We begin with an antibody Fv and its target, a DUF6894 domain-containing protein from Bradyrhizobium. All structures and binding outcomes here were computed; none was measured.

The target: MPLYHFDIHHDGGVVIDDDGIDVVDVGAAETLALETLGQAILDDARNRRTGLTKIEVRDDEGRVVASACATVSLERLLLSED

The starting design: VH: QVQLQESGPGLVKPSETLSLTCTVSGFYFLLMYRHWVRQAPGKGLEWLGVIDPLGTTEYNTPFTSRLTISVDTSKNQFSLKLSSVTAADTAVYYCARLGVHSAAHWGQGTLVTVSS VL: EIVLTQSPDFQSVTPKEKVTITCRASQSEDSSLHWYQQKPDQSPKLLIKHASELESGIPSRFSGSGSGTDFTLTINSLEAEDAATYYCQQSEDYPVTFGQGTKLEIK

This is the structural model for those sequences.
């Protein structure tokens, strides 16, 4: 099975996937990237973190073959009295 | 920083099912190879099985009929169920991330005793 | 299944000495062999990955070498804190297997 690496980019940082994951093809790698992005956004929301998150998929030659990204924003529309 | 923590009952009666949960923080759960390893008192490390990022499981041969490893992605948890336990299943149970190029990460371990 | 056989099973050693632990695989491996240290009542700790790559934060007195079926963990100038049990582990094929362990004690 082909080996793909899933690097996770946040504002100001990157988590490099040195190990990689065996997946049947690039389509399966893209699906995993999208699912991982969803998990990252859920974790960000639970911790009230906003900003850009990007999952870059690299093949075993180091080429970026796919990228999935999302931005979480929170706009407070009414100020509360405090 | 990746943290794994085992939880579950420390005492299980013979013939019943041993059930443990590993809670993961600090790493994106879906990308993990999620392993269970155990160590009987005074003995070596014994690999039980893995559930990979695709949800595929591999079990060590002696356990194929008794072992189930599963995930709950909504809670960042994966679980071990070992049925029909005997005193031979008394051990410290570890959940672990075992990578090829990255640092391996182990939980603290939890002792499970099988006794009447 | 790849069987890993460590040697010795046990060794009592004097501080500052060089210690060598071997791991022999029943089948040839492509450097997918790793070394762990385990102290009493603690989880295993990764020392060496891929036969020779020192894990971050591990003292440089630890080193690994080997390929194929014969692998070696070396501790140059043993320290008292190195008293522990050492395991090799392969990740070439499922099932994942560990060596039986090598216990080092300080004289």
């Amino acid at each position: 099975m082909p080996l793909y690496h899933f690097d996770i980019h946040h504002d100001g940082g990157v988590v490099i996937d040195d190990d990689g994951i065996d997946v049947v093809d690039v389509g399966a790698a893209e699906t995993l990237a999208l699912e991982t992005l969803g998990q990252a956004i859920l974790d960000d929301a639970r911790n009230r973190r906003t900003g850009l998150t990007k999952i870059e998929v690299r093949d075993d030659e180091g080429r970026v073959v796919a990228s999935a990204c999302a931005t979480v924003s929170l706009e407070r529309l009414l100020l509360s009295e405090d | 920083q990746v943290q794994l923590q085992e939880s579950g009952p420390g005492l299980v009666k013979p013939s019943e099912t041993l059930s443990l949960t590993c809670t993961v923080s600090g790493f994106y759960f879906l990308l993990m190879y999620r392993h269970w390893v155990r160590q009987a008192p005074g003995k070596g490390l014994e690999w039980l099985g893995v559930i990979d990022p695709l949800g595929t499981t591999e079990y060590n041969t002696p356990f194929t009929s008794r072992l189930t490893i599963s995930v709950d992605t909504s809670k960042n948890q994966f679980s071990l169920k070992l049925s029909s336990v005997t005193a031979a299943d008394t051990a410290v149970y570890y959940c672990a991330r075992l990578g090829v190029h990255s640092a391996a990460h182990w939980g603290q371990g939890t002792l499970v005793t099988v006794s009447s | 299944e790849i069987v890993l056989t460590q040697s010795p099973d046990f060794q009592s050693v004097t501080p500052k000495e060089k210690v060598t632990i071997t791991c022999r695989a029943s089948q040839s491996e492509d450097s997918s062999l790793h070394w762990y240290q385990q102290k009493p009542d603690q989880s295993p700790k990764l020392l060496i990955k891929h036969a020779s790559e020192l894990e971050s934060g591990i003292p440089s007195r630890f080193s690994g070498s080997g390929s194929g079926t014969d692998f070696t963990l070396t501790i140059n100038s043993l320290e008292a804190e190195d008293a522990a049990t050492y395991y090799c582990q392969q990740s070439e094929d499922y099932p994942v297997t560990f060596g039986q362990g090598t216990k080092l004690e300080i004289k």

Binder residues carry H: or L: for the heavy or light chain, and target residues have no prefix. Numbering is sequential along each chain, not by an antibody scheme.

The starting design met the target through its heavy chain. In CDR-H1, H:L31 nestled among F6, I8, I21, L32 and T36, a largely hydrophobic patch where strand, loop and helix meet. H:Y28 lay against I8 and A40, H:L30 against helix residues E35 and Q39, and H:Y33 against I21, with a hydrogen bond to the D22 backbone. In CDR-H2, H:P53 touched I21 and H:L54 touched V23. CDR-H3 gathered around D19 in an acidic loop, while framework residues H:S74 and H:N76 hydrogen-bonded to R46 and Q39, respectively.

Each design was compared with the baseline, meaning the best design so far.

## Design 1

Relative to the start, H:Y28M + H:L30W made the Fv a poorer predicted binder. Methionine left I8 and A40 for V15. Tryptophan gave up E35, hydrogen-bonded to Q39 and spread along the helix to A40 and D43. The pose also shifted, and neither replacement could be blamed alone.

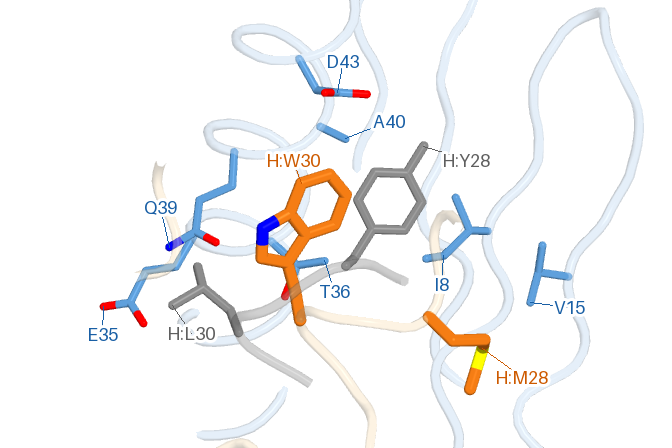
H:Y28M + H:L30W near I8, V15, Q39 and A40, with old side chains gray, new ones orange and target residues blue. Each close-up shows one of several predicted models, with close polar atoms joined by dashes; the text follows the consensus of the predictions, so the two can differ.

## Design 2

The H:Y28I variant, built from the baseline, was the weaker binder in the prediction. Isoleucine only grazed I8 and lost A40. Though hydrophobic, it probably lacked the ring's reach between strand and helix.

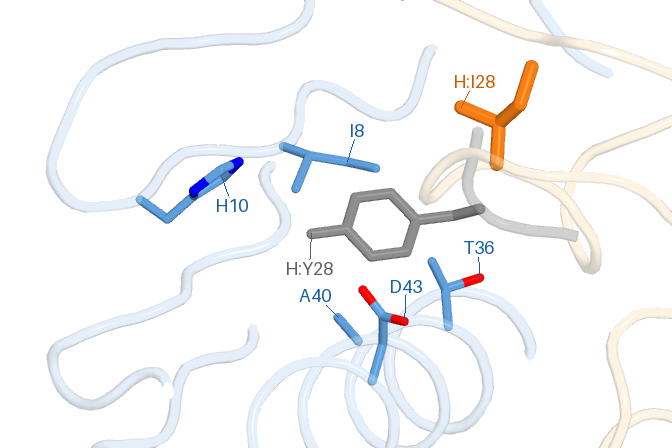
H:Y28I beside target residues I8 and A40.

## Design 3

Here H:L31F + H:Y33I sharply lowered predicted binding. A bulkier ring replaced the leucine in the hydrophobic patch, and isoleucine removed the hydroxyl available to bond with D22. No reliable pose emerged, so the new contacts were unknown.

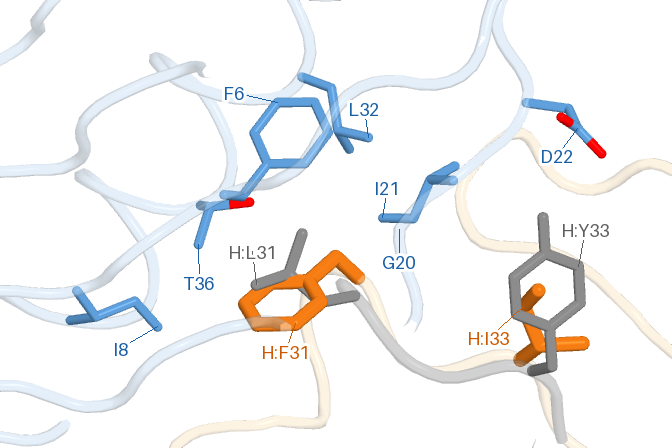
H:L31F + H:Y33I laid onto the baseline pose, near F6, I21 and D22.

## Design 4

Against the baseline, H:L31V + H:R97Y gave a far poorer predicted binder. Valine shortened the side chain in the patch, and tyrosine removed the charge behind H:R97's salt bridge to D19. Either could have mattered, and the pose was too uncertain to interpret.

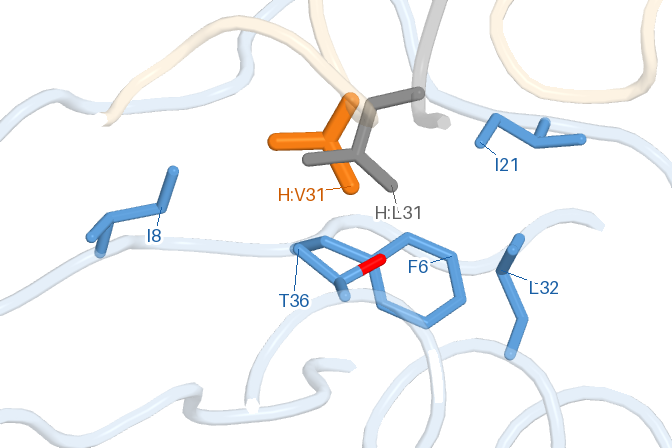
H:L31V among F6, I8, I21, L32 and T36.

## Design 5

The H:L31Y variant was modelled as much the weaker binder. This replacement alone left the Fv without a dependable placement. The patch that had accommodated leucine apparently could not take a large ring with a polar tip.

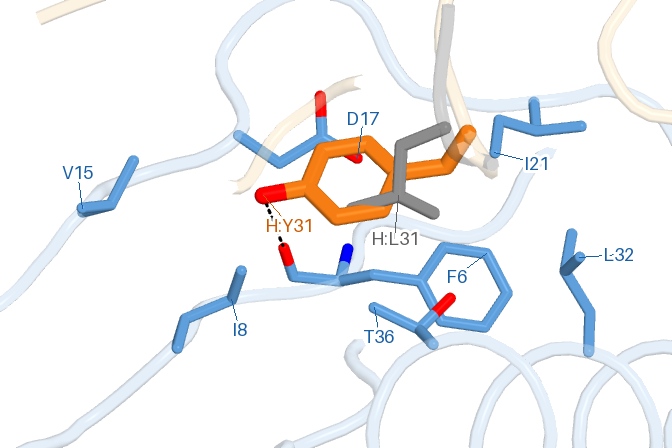
H:L31Y near F6, I8, D17 and I21.

## Design 6

Here H:L31H + H:V100S greatly lowered computed binding. Again no trustworthy pose resulted. H:V100 had bonded to D19 through its backbone, which serine could also offer, so suspicion fell on polar histidine in the hydrophobic patch, though it was not tested alone.

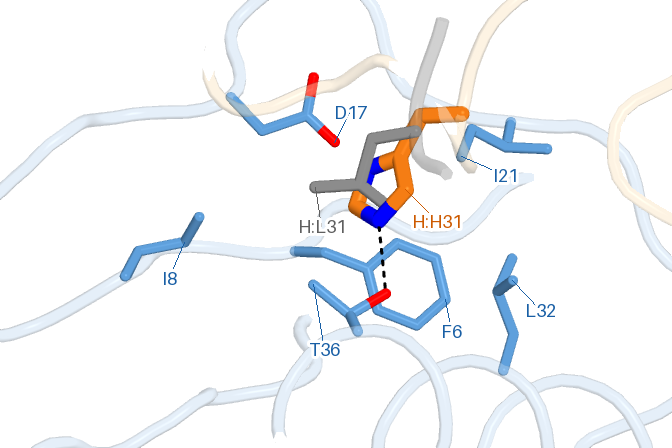
H:L31H near F6, I8, I21 and L32.

## Design 7

Relative to the baseline, H:L54T + H:V100K made a better predicted binder. Threonine kept little of leucine's contact with V23, while lysine preserved the backbone hydrogen bond to D19. Those contacts did not explain the gain, although positive charge beside the acidic loop may have helped. Both replacements were carried forward.

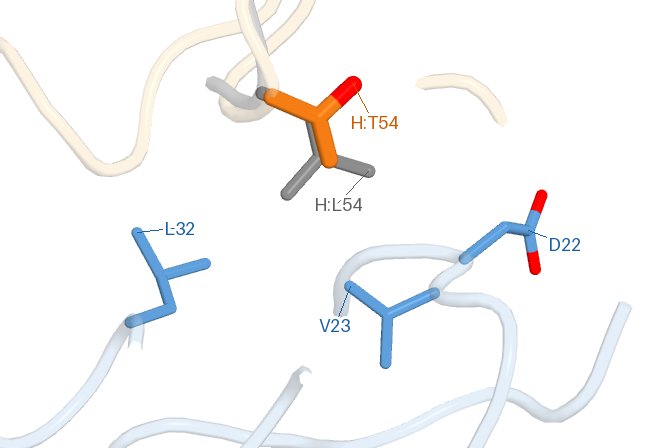
H:L54T beside D22, V23 and L32.

## Design 8

Built from that new baseline, H:L30T + H:S102K was predicted to be the stronger binder. Threonine stayed against E35 and hydrogen-bonded to T36 and, through its backbone, Q39. H:P53 gained contact with L32. Lysine lost serine's side-chain bond to D19 but kept the backbone bond, bringing more positive charge to the acidic loop. Both replacements joined the baseline.

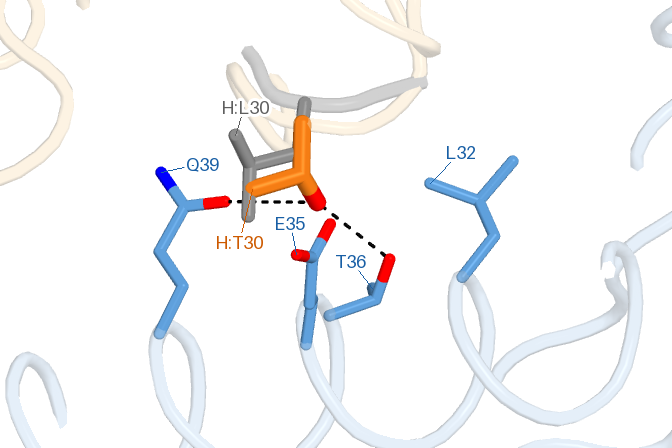
H:L30T beside E35, T36 and Q39.

## Design 9

Here H:T30L kept predicted binding about steady. The restored leucine traded threonine's hydrogen bonds for contact with Q39 and still touched E35. That suggested the previous gain came mainly from H:S102K. The baseline kept threonine.

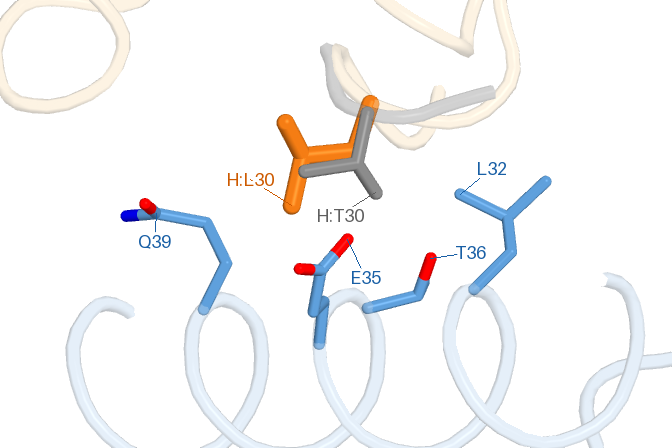
H:T30L beside L32, E35, T36 and Q39.

## Design 10

Compared with the baseline, H:Y33K + H:H101K produced a poorer binder in the model. H:K33 merely brushed G20, losing tyrosine's hold on I21 and D22. H:K101 kept its backbone bond to D19 but no longer rested against it, and H:Y28 and H:T30 also lost contacts. Extra positive charge was evidently not enough to offset these changes.

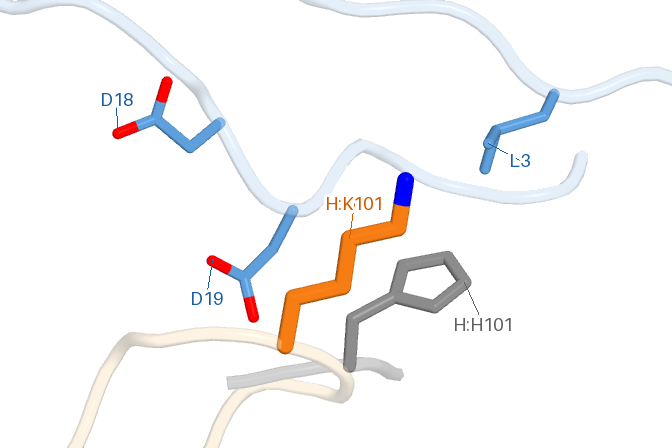
H:H101K near L3, D18 and D19.

## Design 11

The H:Y28F + H:G99K variant came out as the weaker predicted binder. Phenylalanine kept I8 and A40, but lost the T36 contact and H10 hydrogen bond that tyrosine made in this baseline. Lysine pressed against D19, which glycine had scarcely reached, and H:A103 lost its backbone bond there. The missing hydroxyl, crowding at the loop, or both could have been responsible.

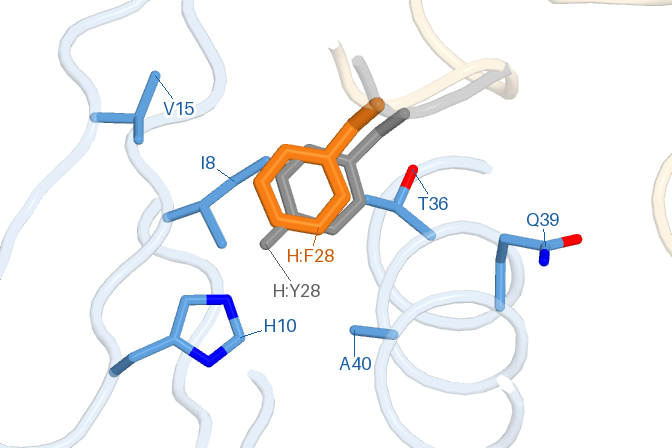
H:Y28F near I8, H10, T36 and A40.

## Design 12

Here H:F29V raised predicted binding. Valine itself hardly met Q39, losing the backbone bond phenylalanine had made. However, H:L31 gained contact with I8, the H:T73 backbone bonded to Q39, and H:T30 exchanged its T36 hydrogen bond for close packing. The smaller residue may have let its neighbors settle better. It was carried forward.

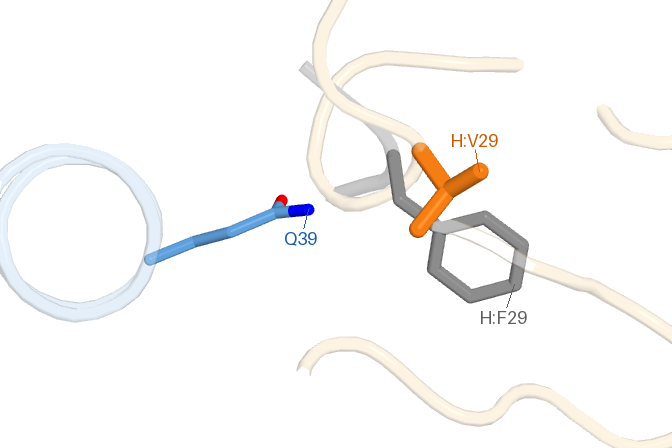
H:F29V beside target residue Q39.

## Design 13

Relative to this baseline, H:L31T + H:G99K made a far poorer predicted binder. Threonine retained F6, L32 and T36 but lost I8 and I21, while lysine, like glycine, only skimmed D19. Neighboring contacts also rearranged. An underfilled hydrophobic patch was a plausible cause, though the lysine could not be cleared.

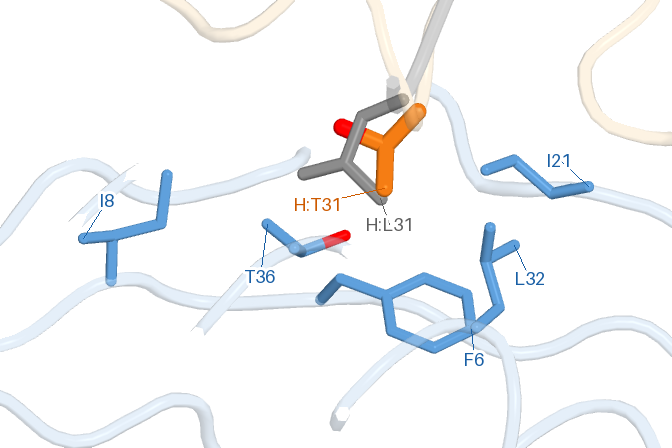
H:L31T among F6, I8, I21, L32 and T36.

## Design 14

The H:T30L + H:H101K variant was predicted to be neither clearly stronger nor weaker. Leucine kept E35 and the backbone bond to Q39. Lysine preserved histidine's contacts with L3 and D19 and added a salt bridge to D60, without evident net benefit. This hinted that H:Y33K had been the costlier replacement in design 10. The baseline stood.

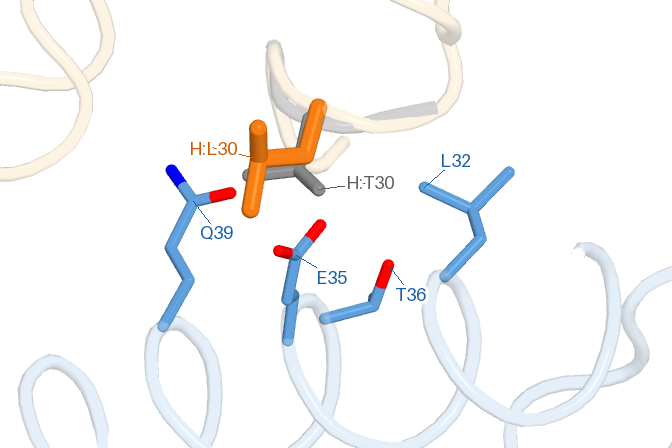
H:T30L alongside helix residues E35, T36 and Q39.

## Design 15

Here H:L31M + H:P53L lowered modelled binding steeply. Methionine held F6, I8 and T36 but lost I21 and L32. H:L53 also lost proline's contact with L32, and H:Y33 came away from I21. Both new residues were hydrophobic, so shape seemed to matter, and a new salt bridge from H:R97 to D17 did not compensate.

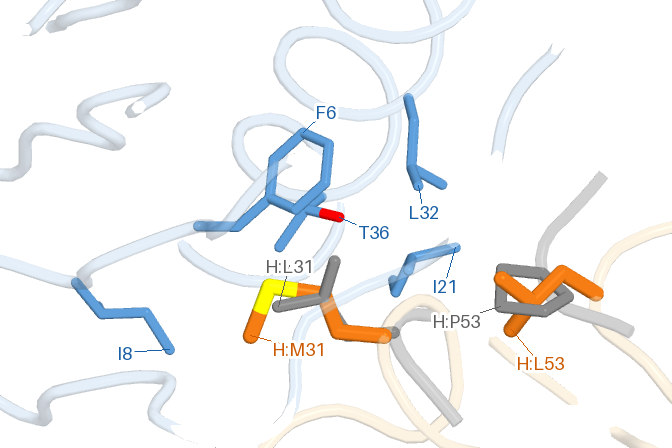
H:L31M + H:P53L near F6, I21 and L32.

## Design 16

Against the baseline, H:T30L + H:A103S gave a roughly equivalent predicted binder. Leucine again lay along E35 and Q39. Serine kept the backbone bond to D19 and replaced alanine's packing there with a side-chain hydrogen bond, apparently an even trade. Neither replacement was kept.

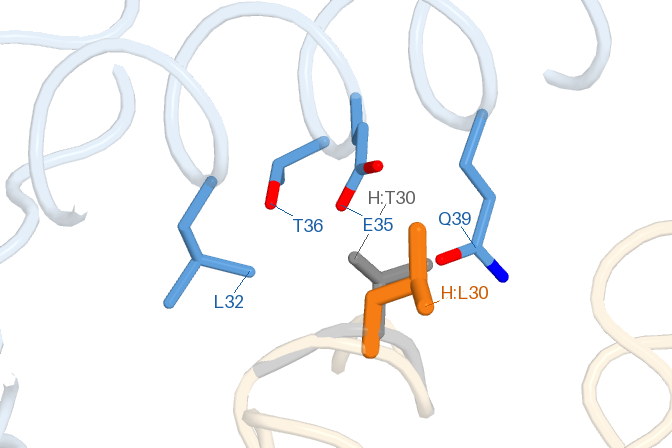
H:T30L near L32, E35 and Q39.

## Design 17

The H:Y28K + H:P53I variant was computed to be by far the weaker binder. Lysine retained tyrosine's contacts and added a salt bridge to D43. But H:I53 lost proline's contact with L32, and H:L31 lost I21. The echo of design 15 suggested that proline helped organize this patch, although it was never replaced alone.

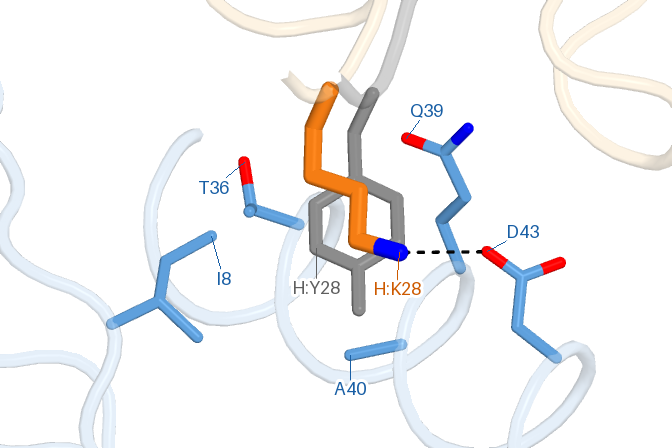
H:Y28K near I8, Q39, A40 and D43.

## Design 18

Here H:G99N + H:K100V lowered predicted binding. Asparagine gained a hydrogen bond to the G20 backbone, but valine lost lysine's backbone bond to D19 and the salt bridge it made to D22 in this baseline. H:H101 and H:K102 also lost their backbone bonds to D19. New contacts, including a salt bridge from H:R97 to D19, apparently did not make up the difference.

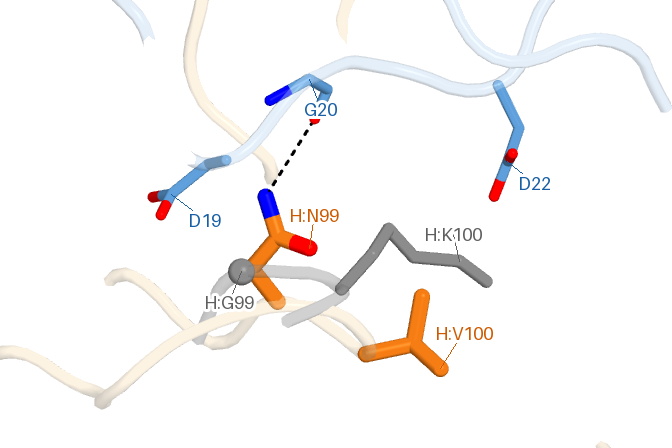
H:G99N + H:K100V beside D19, G20 and D22.

## The overall picture

The best was design 12, which differed from the start by H:F29V + H:L30T + H:L54T + H:V100K + H:S102K. It was predicted to bind far better than the start, with a confidently modelled interface.

Its sequence: VH: QVQLQESGPGLVKPSETLSLTCTVSGFYVTLMYRHWVRQAPGKGLEWLGVIDPTGTTEYNTPFTSRLTISVDTSKNQFSLKLSSVTAADTAVYYCARLGKHKAAHWGQGTLVTVSS VL: EIVLTQSPDFQSVTPKEKVTITCRASQSEDSSLHWYQQKPDQSPKLLIKHASELESGIPSRFSGSGSGTDFTLTINSLEAEDAATYYCQQSEDYPVTFGQGTKLEIK

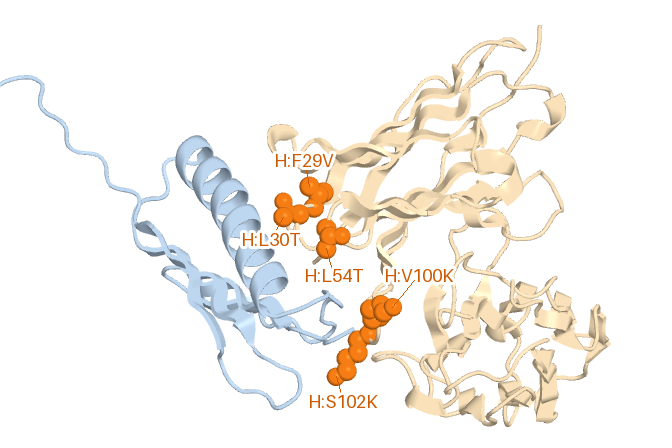
The whole final complex, with the target pale blue, the binder pale orange and side chains that differ from the start as orange spheres.

So what did this target want? At the hydrophobic patch, the predictions favored the medium-sized, branched side chain of H:L31. Every design replacing it fared far worse, though only tyrosine was tested alone. Around it they favored H:Y28 spanning strand and helix, H:Y33 holding I21 and D22, and H:P53 against I21 and L32. Valine was preferred to phenylalanine at H:29, while H:30 accepted threonine or leucine.

At the acidic loop, they favored backbone hydrogen bonds to D19 from H:100 through H:103, with lysines at H:100 and H:102 and glycine retained at H:99. They argued against putting a ring at H:31, shortening H:Y28, or giving up the close hydrophobic fit in exchange for another charge or salt bridge.